# A nanobody against a putative integron gene cassette protein

The target is a putative integron gene cassette protein from an uncultured bacterium.

Target sequence: MISNVRRLTQAMASDSQIASVQRLQALFLKLHAIVSSEGGKNLVRNVSHILAILGEAEEDPALSAERVAEARGFYRSMSVVKGEFAEFHIWREDFNERLELNQPLEAIRESIWKEFESHV

Starting nanobody (both chains are numbered sequentially): QVQLQESGGGLVQAGGSLRLSCAASGSWYIVYLWGWYRQAPGKEREQVAGIFYDDRTYYADSVKGRFTISRDNDTVYLQMNSLKPEDTAVYYCAARGFQLTEGGLRYDYWGQGTQVTVSS

A model of the two together, with the target as the first chain:
Amino acid sequence: MISNVRRLTQAMASDSQIASVQRLQALFLKLHAIVSSEGGKNLVRNVSHILAILGEAEEDPALSAERVAEARGFYRSMSVVKGEFAEFHIWREDFNERLELNQPLEAIRESIWKEFESHV
Amino acid sequence: QVQLQESGGGLVQAGGSLRLSCAASGSWYIVYLWGWYRQAPGKEREQVAGIFYDDRTYYADSVKGRFTISRDNDTVYLQMNSLKPEDTAVYYCAARGFQLTEGGLRYDYWGQGTQVTVSS
Repeated sequence: MISNVRRLTQAMASDSQIASVQRLQALFLKLHAIVSSEGGKNLVRNVSHILAILGEAEEDPALSAERVAEARGFYRSMSVVKGEFAEFHIWREDFNERLELNQPLEAIRESIWKEFESHV
Repeated sequence: QVQLQESGGGLVQAGGSLRLSCAASGSWYIVYLWGWYRQAPGKEREQVAGIFYDDRTYYADSVKGRFTISRDNDTVYLQMNSLKPEDTAVYYCAARGFQLTEGGLRYDYWGQGTQVTVSS
């Protein structure tokens, strides 16, 4: 087993900030699963990039806030570019199936937005 | 899943140089931290160097100024200069990331190791 990469930190992140990073990781892992099955290579690459940043945030608590802000900026950027995540939805011919599959996606989007806004 | 394979080890005279490589293969992972570790006979495994997804690096005090870790996509390198007999060990590549096939669980991955022998 790898011994954890440990850095002597000058300050410890709050319990609230660590929990927020972990909630964001969980949300983006769910999003990654959806875009992997329903989206394209660009969306998968962008969500994977955010996950890597959030992984770093947990490994180095002294830079956790900076890493989270970087993830937020990247997410906001990808969320406003036309033809990509901003317009991404799950298409199915059957209306009820389409509605059912998109409700979790929209819930994830809302949860990510709320989480990023709660830690200005 | 991820498999890591080291190469570039061997026998070298004290003061010489070696360059280790670590190639990652497989899929379904997002790596955010890579490292090199070493284990000499009868000793515990120790961290040598690490590199984050954002290319920040760290080094053990015993190798600072002599060893350089670098990364090119999925390949990680360790340039070892000014080698000393006490650098003799099996060198392991390691990675930390999310394994996507297990619901995004965090995993540490290890290579098989490559022998470095520095003769006096």

All structures and binding outcomes here are computed, and none is measured.

## The binder's CDR3 and CDR2

Against the starting design, F52Y, R96N and F98H are predicted to leave a much poorer binder. No reliable pose emerges. Binder F52 lies against target E56 and E59, R96 forms a salt bridge with target E59, and F98 rests on target Q25, L29, L51 and G55. Removing a charge partner and a hydrophobic ring could both hurt.

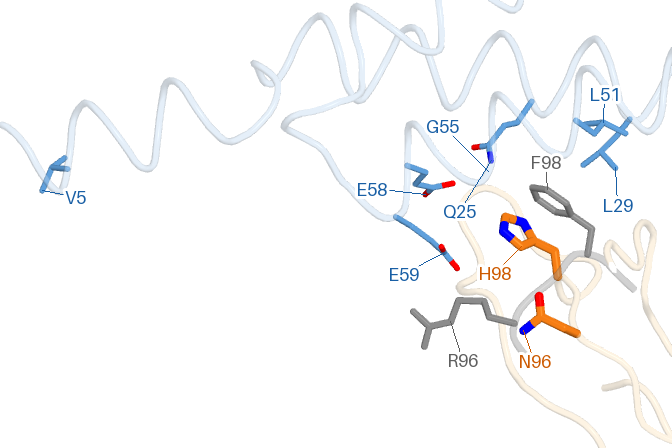
F98H and R96N near target L29, L51 and E59, with old side chains gray, new ones orange and target residues blue. These views use one predicted model apiece and draw its polar contacts as dashes; the description keeps to bonds found in a majority of the models.

Adding A94L, R106G, D108M and Y109R should make binding far weaker. The model cannot place this variant with confidence. Glycine removes binder R106's salt bridge to target E58, and leucine may crowd target I2, which binder A94 touches. The other two positions had little or no contact.

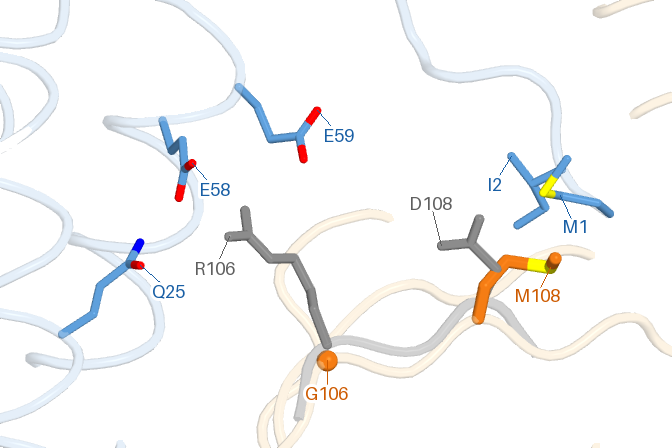
R106G and D108M laid onto the earlier pose, near target M1, I2 and E58.

I'd call Y58W with R96L a heavy predicted loser for binding. The pose is again uncertain. Tryptophan enlarges a CDR2 ring that touches target V5, while leucine cannot replace binder R96's charge pairing with target E59.

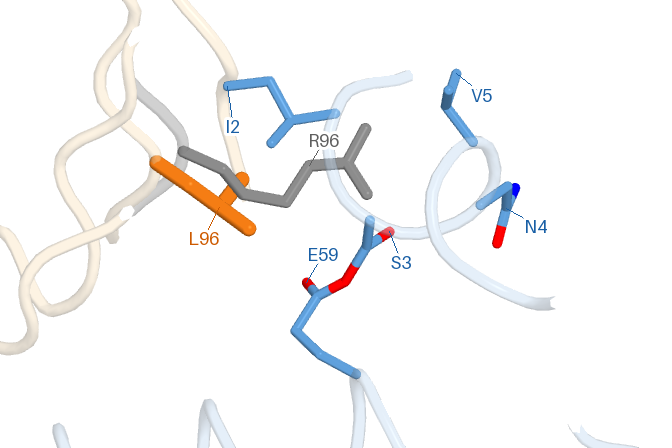
R96L, with target V5 and E59.

V31A, F52Y, R56K and A95W are expected to leave affinity about intact, and the starting design stays. Binder Y52 keeps its contact with target E56 but not E59. Binder K56 gives up the arginine's contacts with target D60 and L63, which therefore seem dispensable here. Positions 31 and 95 hardly engage the target.

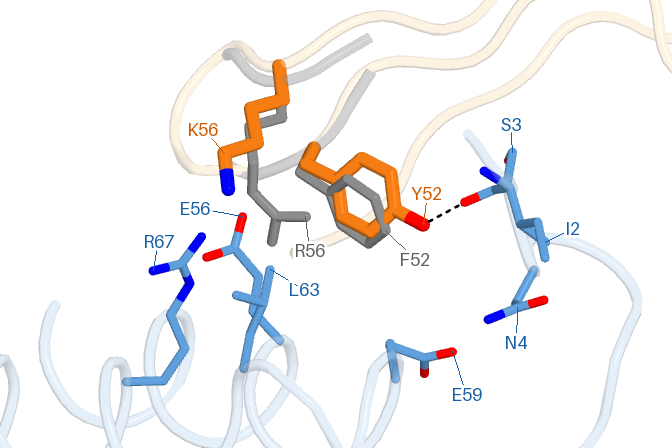
F52Y and R56K, with target E56, E59, L63 and R67.

## Around target L29, H32 and L51

Flag on D54R, F98Y and L100Y: predicted affinity gain. In CDR2, binder D54 paired with target R67 but sat beside the like-charged E56. R54 reverses this, bridging to target E56 and E70 while lying near R67.

In CDR3, binder Y98 keeps the ring against target Q25, L29 and L51, and adds hydrogen bonds to Q25 and the backbone of L51 and G55. Binder Y100 spreads over target L29, H32 and A33 and hydrogen-bonds to H32, the residue the leucine merely leaned on. Tyrosine plausibly suits this mixed greasy and polar surface, though no edit is isolated. All three enter the working design.

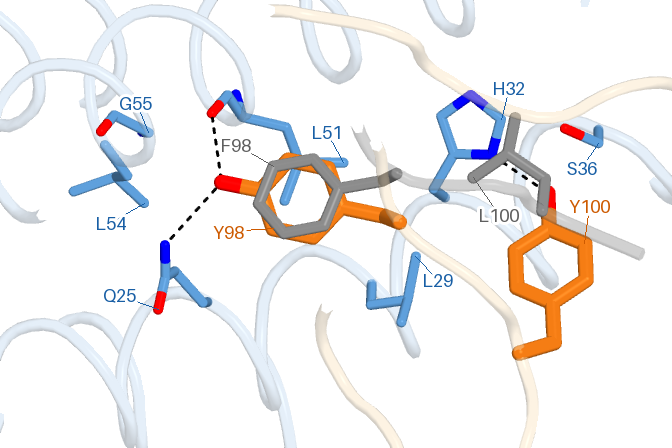
F98Y and L100Y, with target Q25, L29, H32, L51 and G55.

With I30F, Y58K, R96G and R106K, the binder's predicted affinity falls sharply. No dependable pose results. Glycine removes binder R96's bridge to target E59, and phenylalanine may be too bulky where CDR1's I30 meets target H32, S48 and L51.

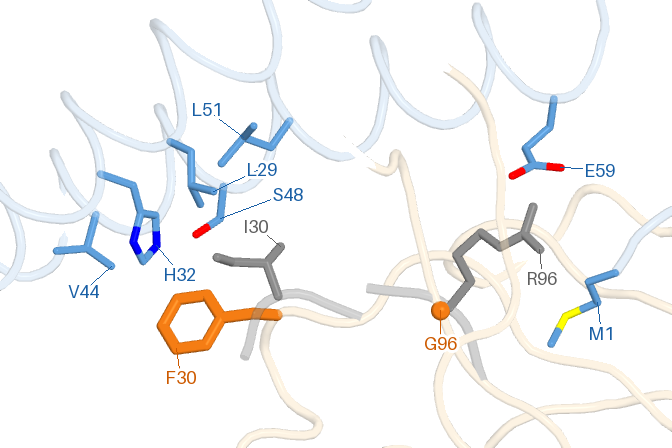
I30F and R96G laid onto the earlier pose, near target H32, L51 and E59.

Against the working design, G50N and Y98R are predicted to leave a poorer binder. Binder N50 only grazes target I2 and V5. Binder R98 finds a salt bridge with target E58 but abandons the tyrosine's packing and hydrogen bonds, and binder Y100 loses its bond to target H32. The new charge pair seems a poor trade.

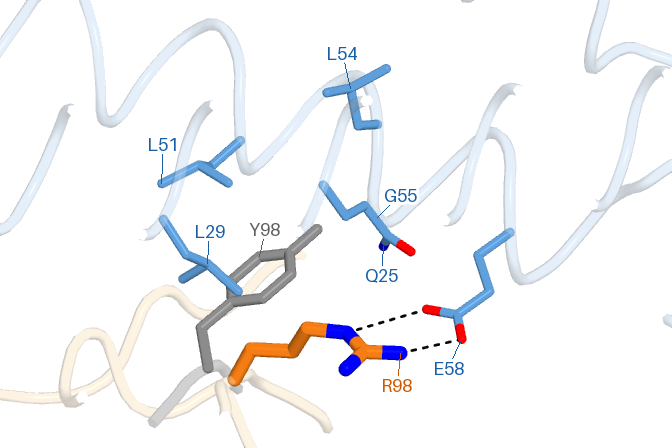
Y98R, with target Q25, L29, L51 and E58.

Adding F52Y and Y98R should make binding much weaker. This time the pose is unreliable. F52Y appeared earlier in a neutral variant, so suspicion falls on losing the ring at binder position 98, although the contacts don't explain the steeper drop.

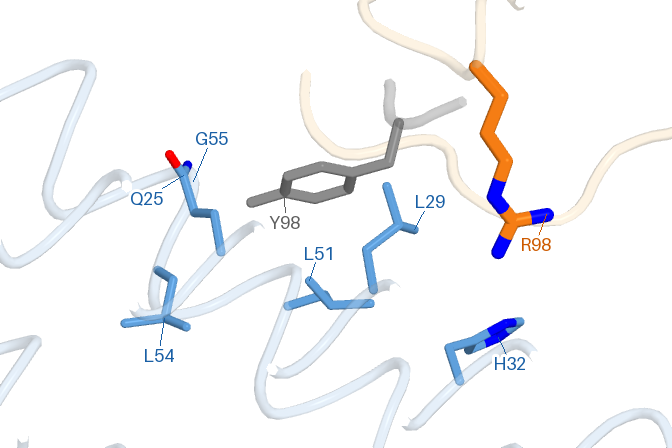
Y98R laid onto the earlier pose, near target Q25, L29 and L51.

I'd call G50N, Y58K and Y100W about neutral for predicted binding. The pose shifts, and binder N50 makes no lasting contact. Binder W100 retains only target L29, while K58 gains a salt bridge with target D60, perhaps offsetting that loss and several broken hydrogen bonds. The working design stands.

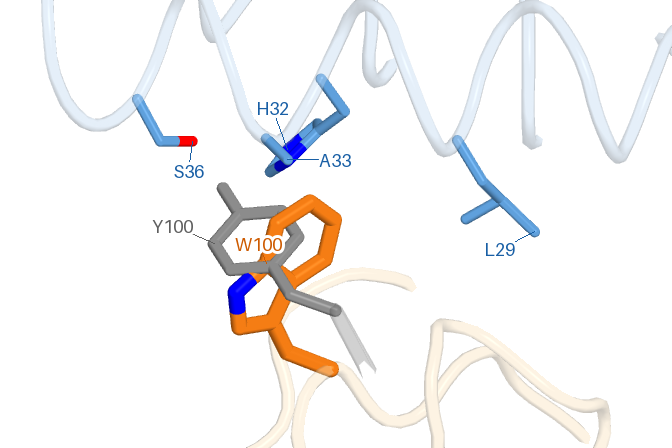
Y100W, with target L29, H32 and A33.

Y58H and Y98N are expected to lower affinity greatly. The model finds no convincing pose. Binder Y58 touched only target S3, so the likelier cause is asparagine being too short and polar to cover target L29 and L51.

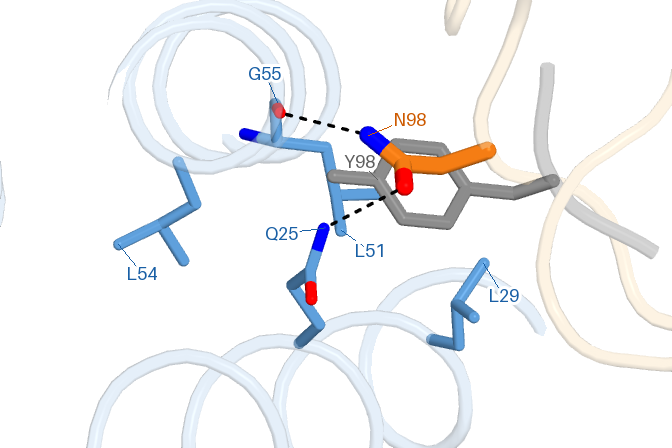
Y98N, with target Q25, L29, L51 and G55.

Flag on R54G and Y98N: large predicted affinity loss. Placement is again uncertain. Besides losing the ring, this variant strips out binder R54's salt bridges to target E56 and E70, whose separate worth remains unknown.

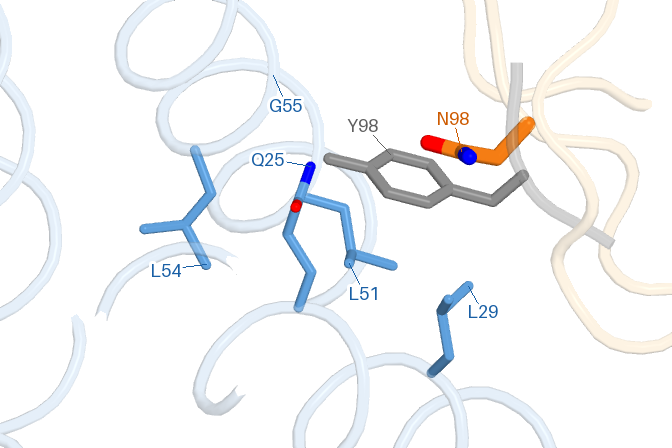
Y98N, with target Q25, L29, L51 and L54.

## CDR1 and its neighboring loops

With I30L and Y32F, the binder's predicted affinity rises. Binder L30 keeps target H32 but leaves S48 and L51. Binder F32 still covers target A52, G55 and E59, without the tyrosine's hydrogen bond to E59. The contacts don't explain the gain, but that hydroxyl appears unnecessary. Both edits are carried forward.

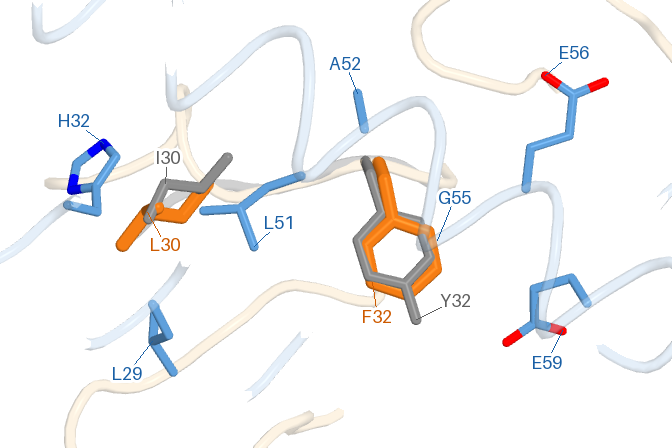
Y32F and I30L, with target H32, A52, G55 and E59.

Against the working design, Y29E, Y58R, Q99S and Y107V are predicted to leave a better binder. Binder R58 now brushes target E59, and its positive charge may suit that acidic stretch. Binder E29 and S99 only skim the target and V107 stays clear, so the cause is unsettled. All four are kept.

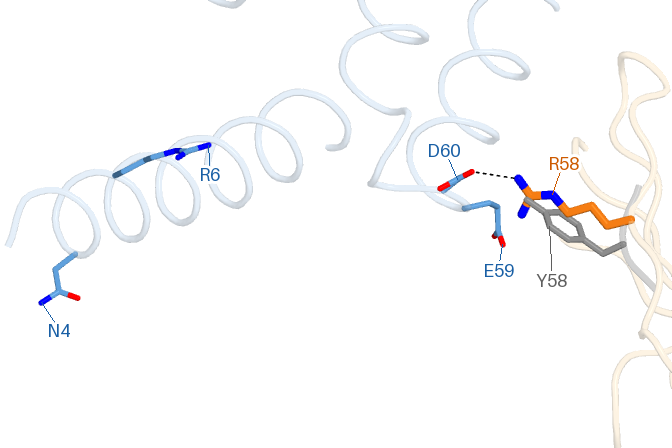
Y58R, with target E59 and D60.

Adding F32L and Y98K should make binding far weaker. No trustworthy pose appears. The binder loses both the ring over target A52 and G55 and the ring against target L29 and L51. Flexible chains probably cover these surfaces less well.

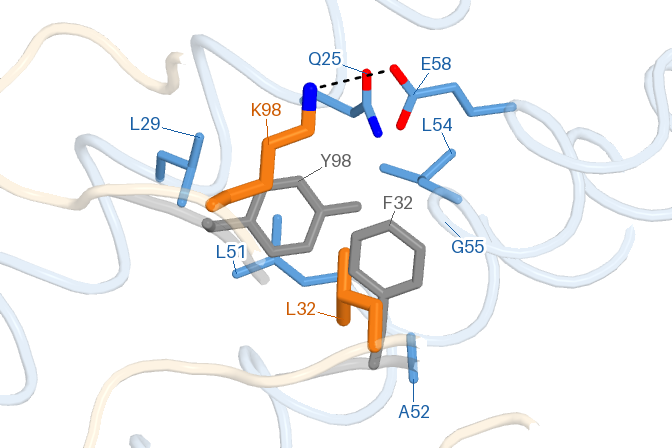
Y98K and F32L, with target L29, L51, A52 and G55.

## Around target E56, E58 and E59

I'd call Y53K with R106K a predicted winner for binding. Binder K53 rests on target A52 as the tyrosine did, while adding positive charge to a loop facing acidic residues. Binder K106 keeps the bridge to target E58 and adds a hydrogen bond to Q25. Binder E29 also gains one to target H32. Any of these could contribute, and both edits join the working design.

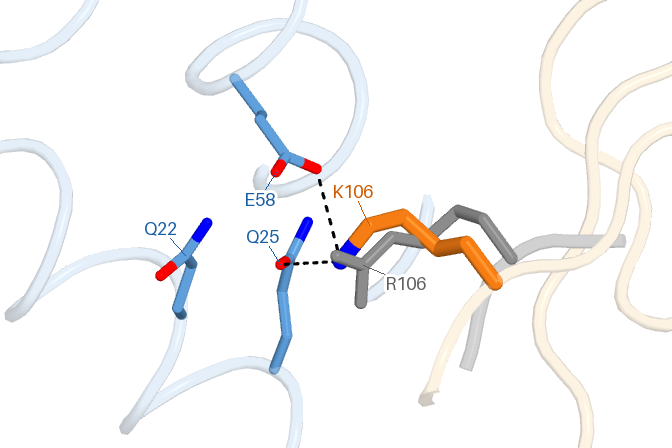
R106K, with target Q22, Q25 and E58.

G97A and G104S are expected to leave affinity essentially intact. Neither CDR3 position holds a contact with the target before or after, and neither edit is kept.

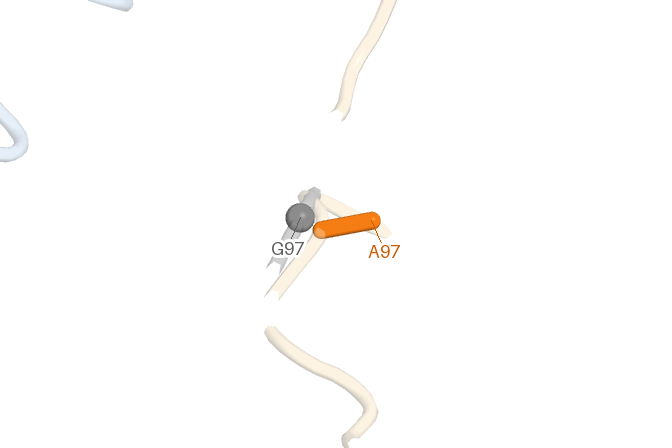
G97A, with no target residue close enough to draw.

Flag on L33M, F52W and S99R: predicted affinity loss. Binder M33 still touches target E59, W52 still lies on target E56 and E59, and R99 scarcely reaches target L29. However, binder R58 loses a salt bridge to target E59, and R54 leaves target A52. The larger side chains may be displacing their neighbors.

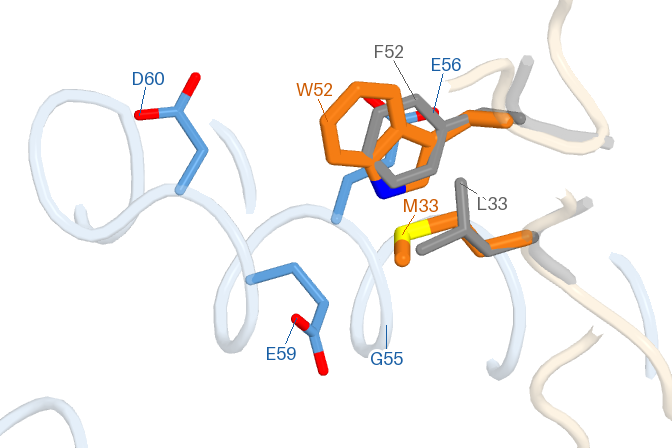
F52W and L33M, with target E56, E59 and D60.

With F52R, K53T, R96F and Y100I, the binder's predicted affinity falls steeply. The pose moves. Binder T53 gains hydrogen bonds to target E56, but R52 sits near the like-charged target R67. Binder F96 touches target E59 without a salt bridge, and I100 loses the tyrosine's hold on target L29, H32 and A33. These losses probably outweigh the new bonds.

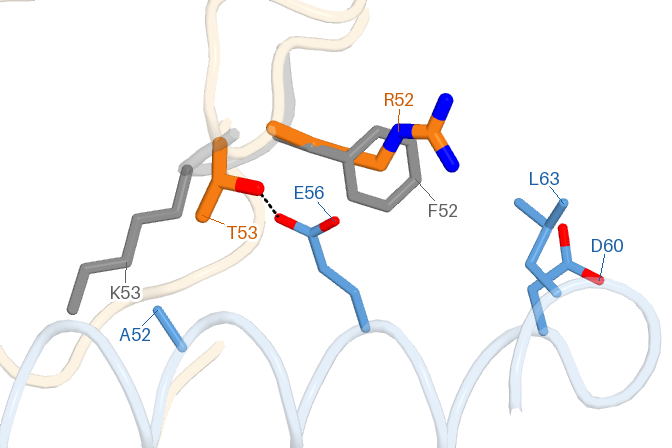
K53T and F52R near target A52, E56 and D60, with the old binder laid onto the new pose.

## The interface as a whole

The best design carries Y29E, I30L, Y32F, Y53K, D54R, Y58R, F98Y, Q99S, L100Y, R106K and Y107V. It has a confidently modelled interface and is predicted to bind far better than the start.

Final sequence: QVQLQESGGGLVQAGGSLRLSCAASGSWELVFLWGWYRQAPGKEREQVAGIFKRDRTRYADSVKGRFTISRDNDTVYLQMNSLKPEDTAVYYCAARGYSYTEGGLKVDYWGQGTQVTVSS

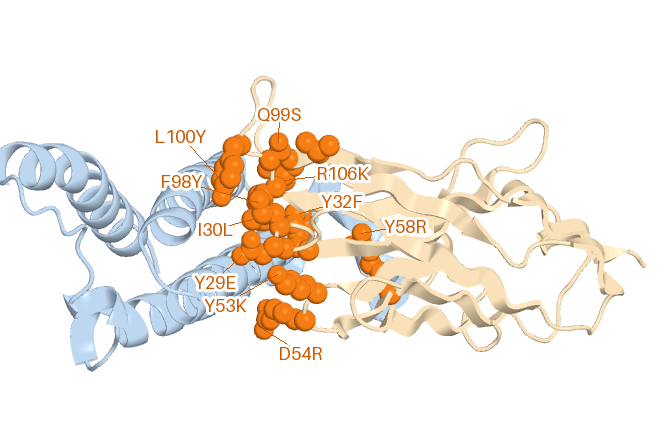
The final complex, with the target pale blue, the binder pale orange and side chains that differ from the start as orange spheres.

The predictions favor rings on the target's uncharged helical surface and positive charge along its acidic edge. Because edits came in groups, each preference is an inference.

Binder position 98 favors tyrosine, which covers target L29 and L51 and hydrogen-bonds to Q25 and the backbone. Position 100 favors a large aromatic near target L29, with tyrosine also bonding to H32. In CDR1, phenylalanine at 32 suits target A52 and G55, leucine at 30 meets target L29 and H32, and glutamate at 29 bonds to target H32 and S48.

Along the acidic edge, the favored binder has R96 and R58 against target E59, K106 against E58, and R54 against E56 and E70. Binder F52 lies across target E56 and E59, and R56 reaches target E56 and D60.

The predictions argue most against removing binder R96 or putting a small polar or basic residue at 98, since every such variant fared worse. More tentatively, they discourage a bulky ring at 30, tryptophan or arginine at 52, and losing the ring at 32 or 100.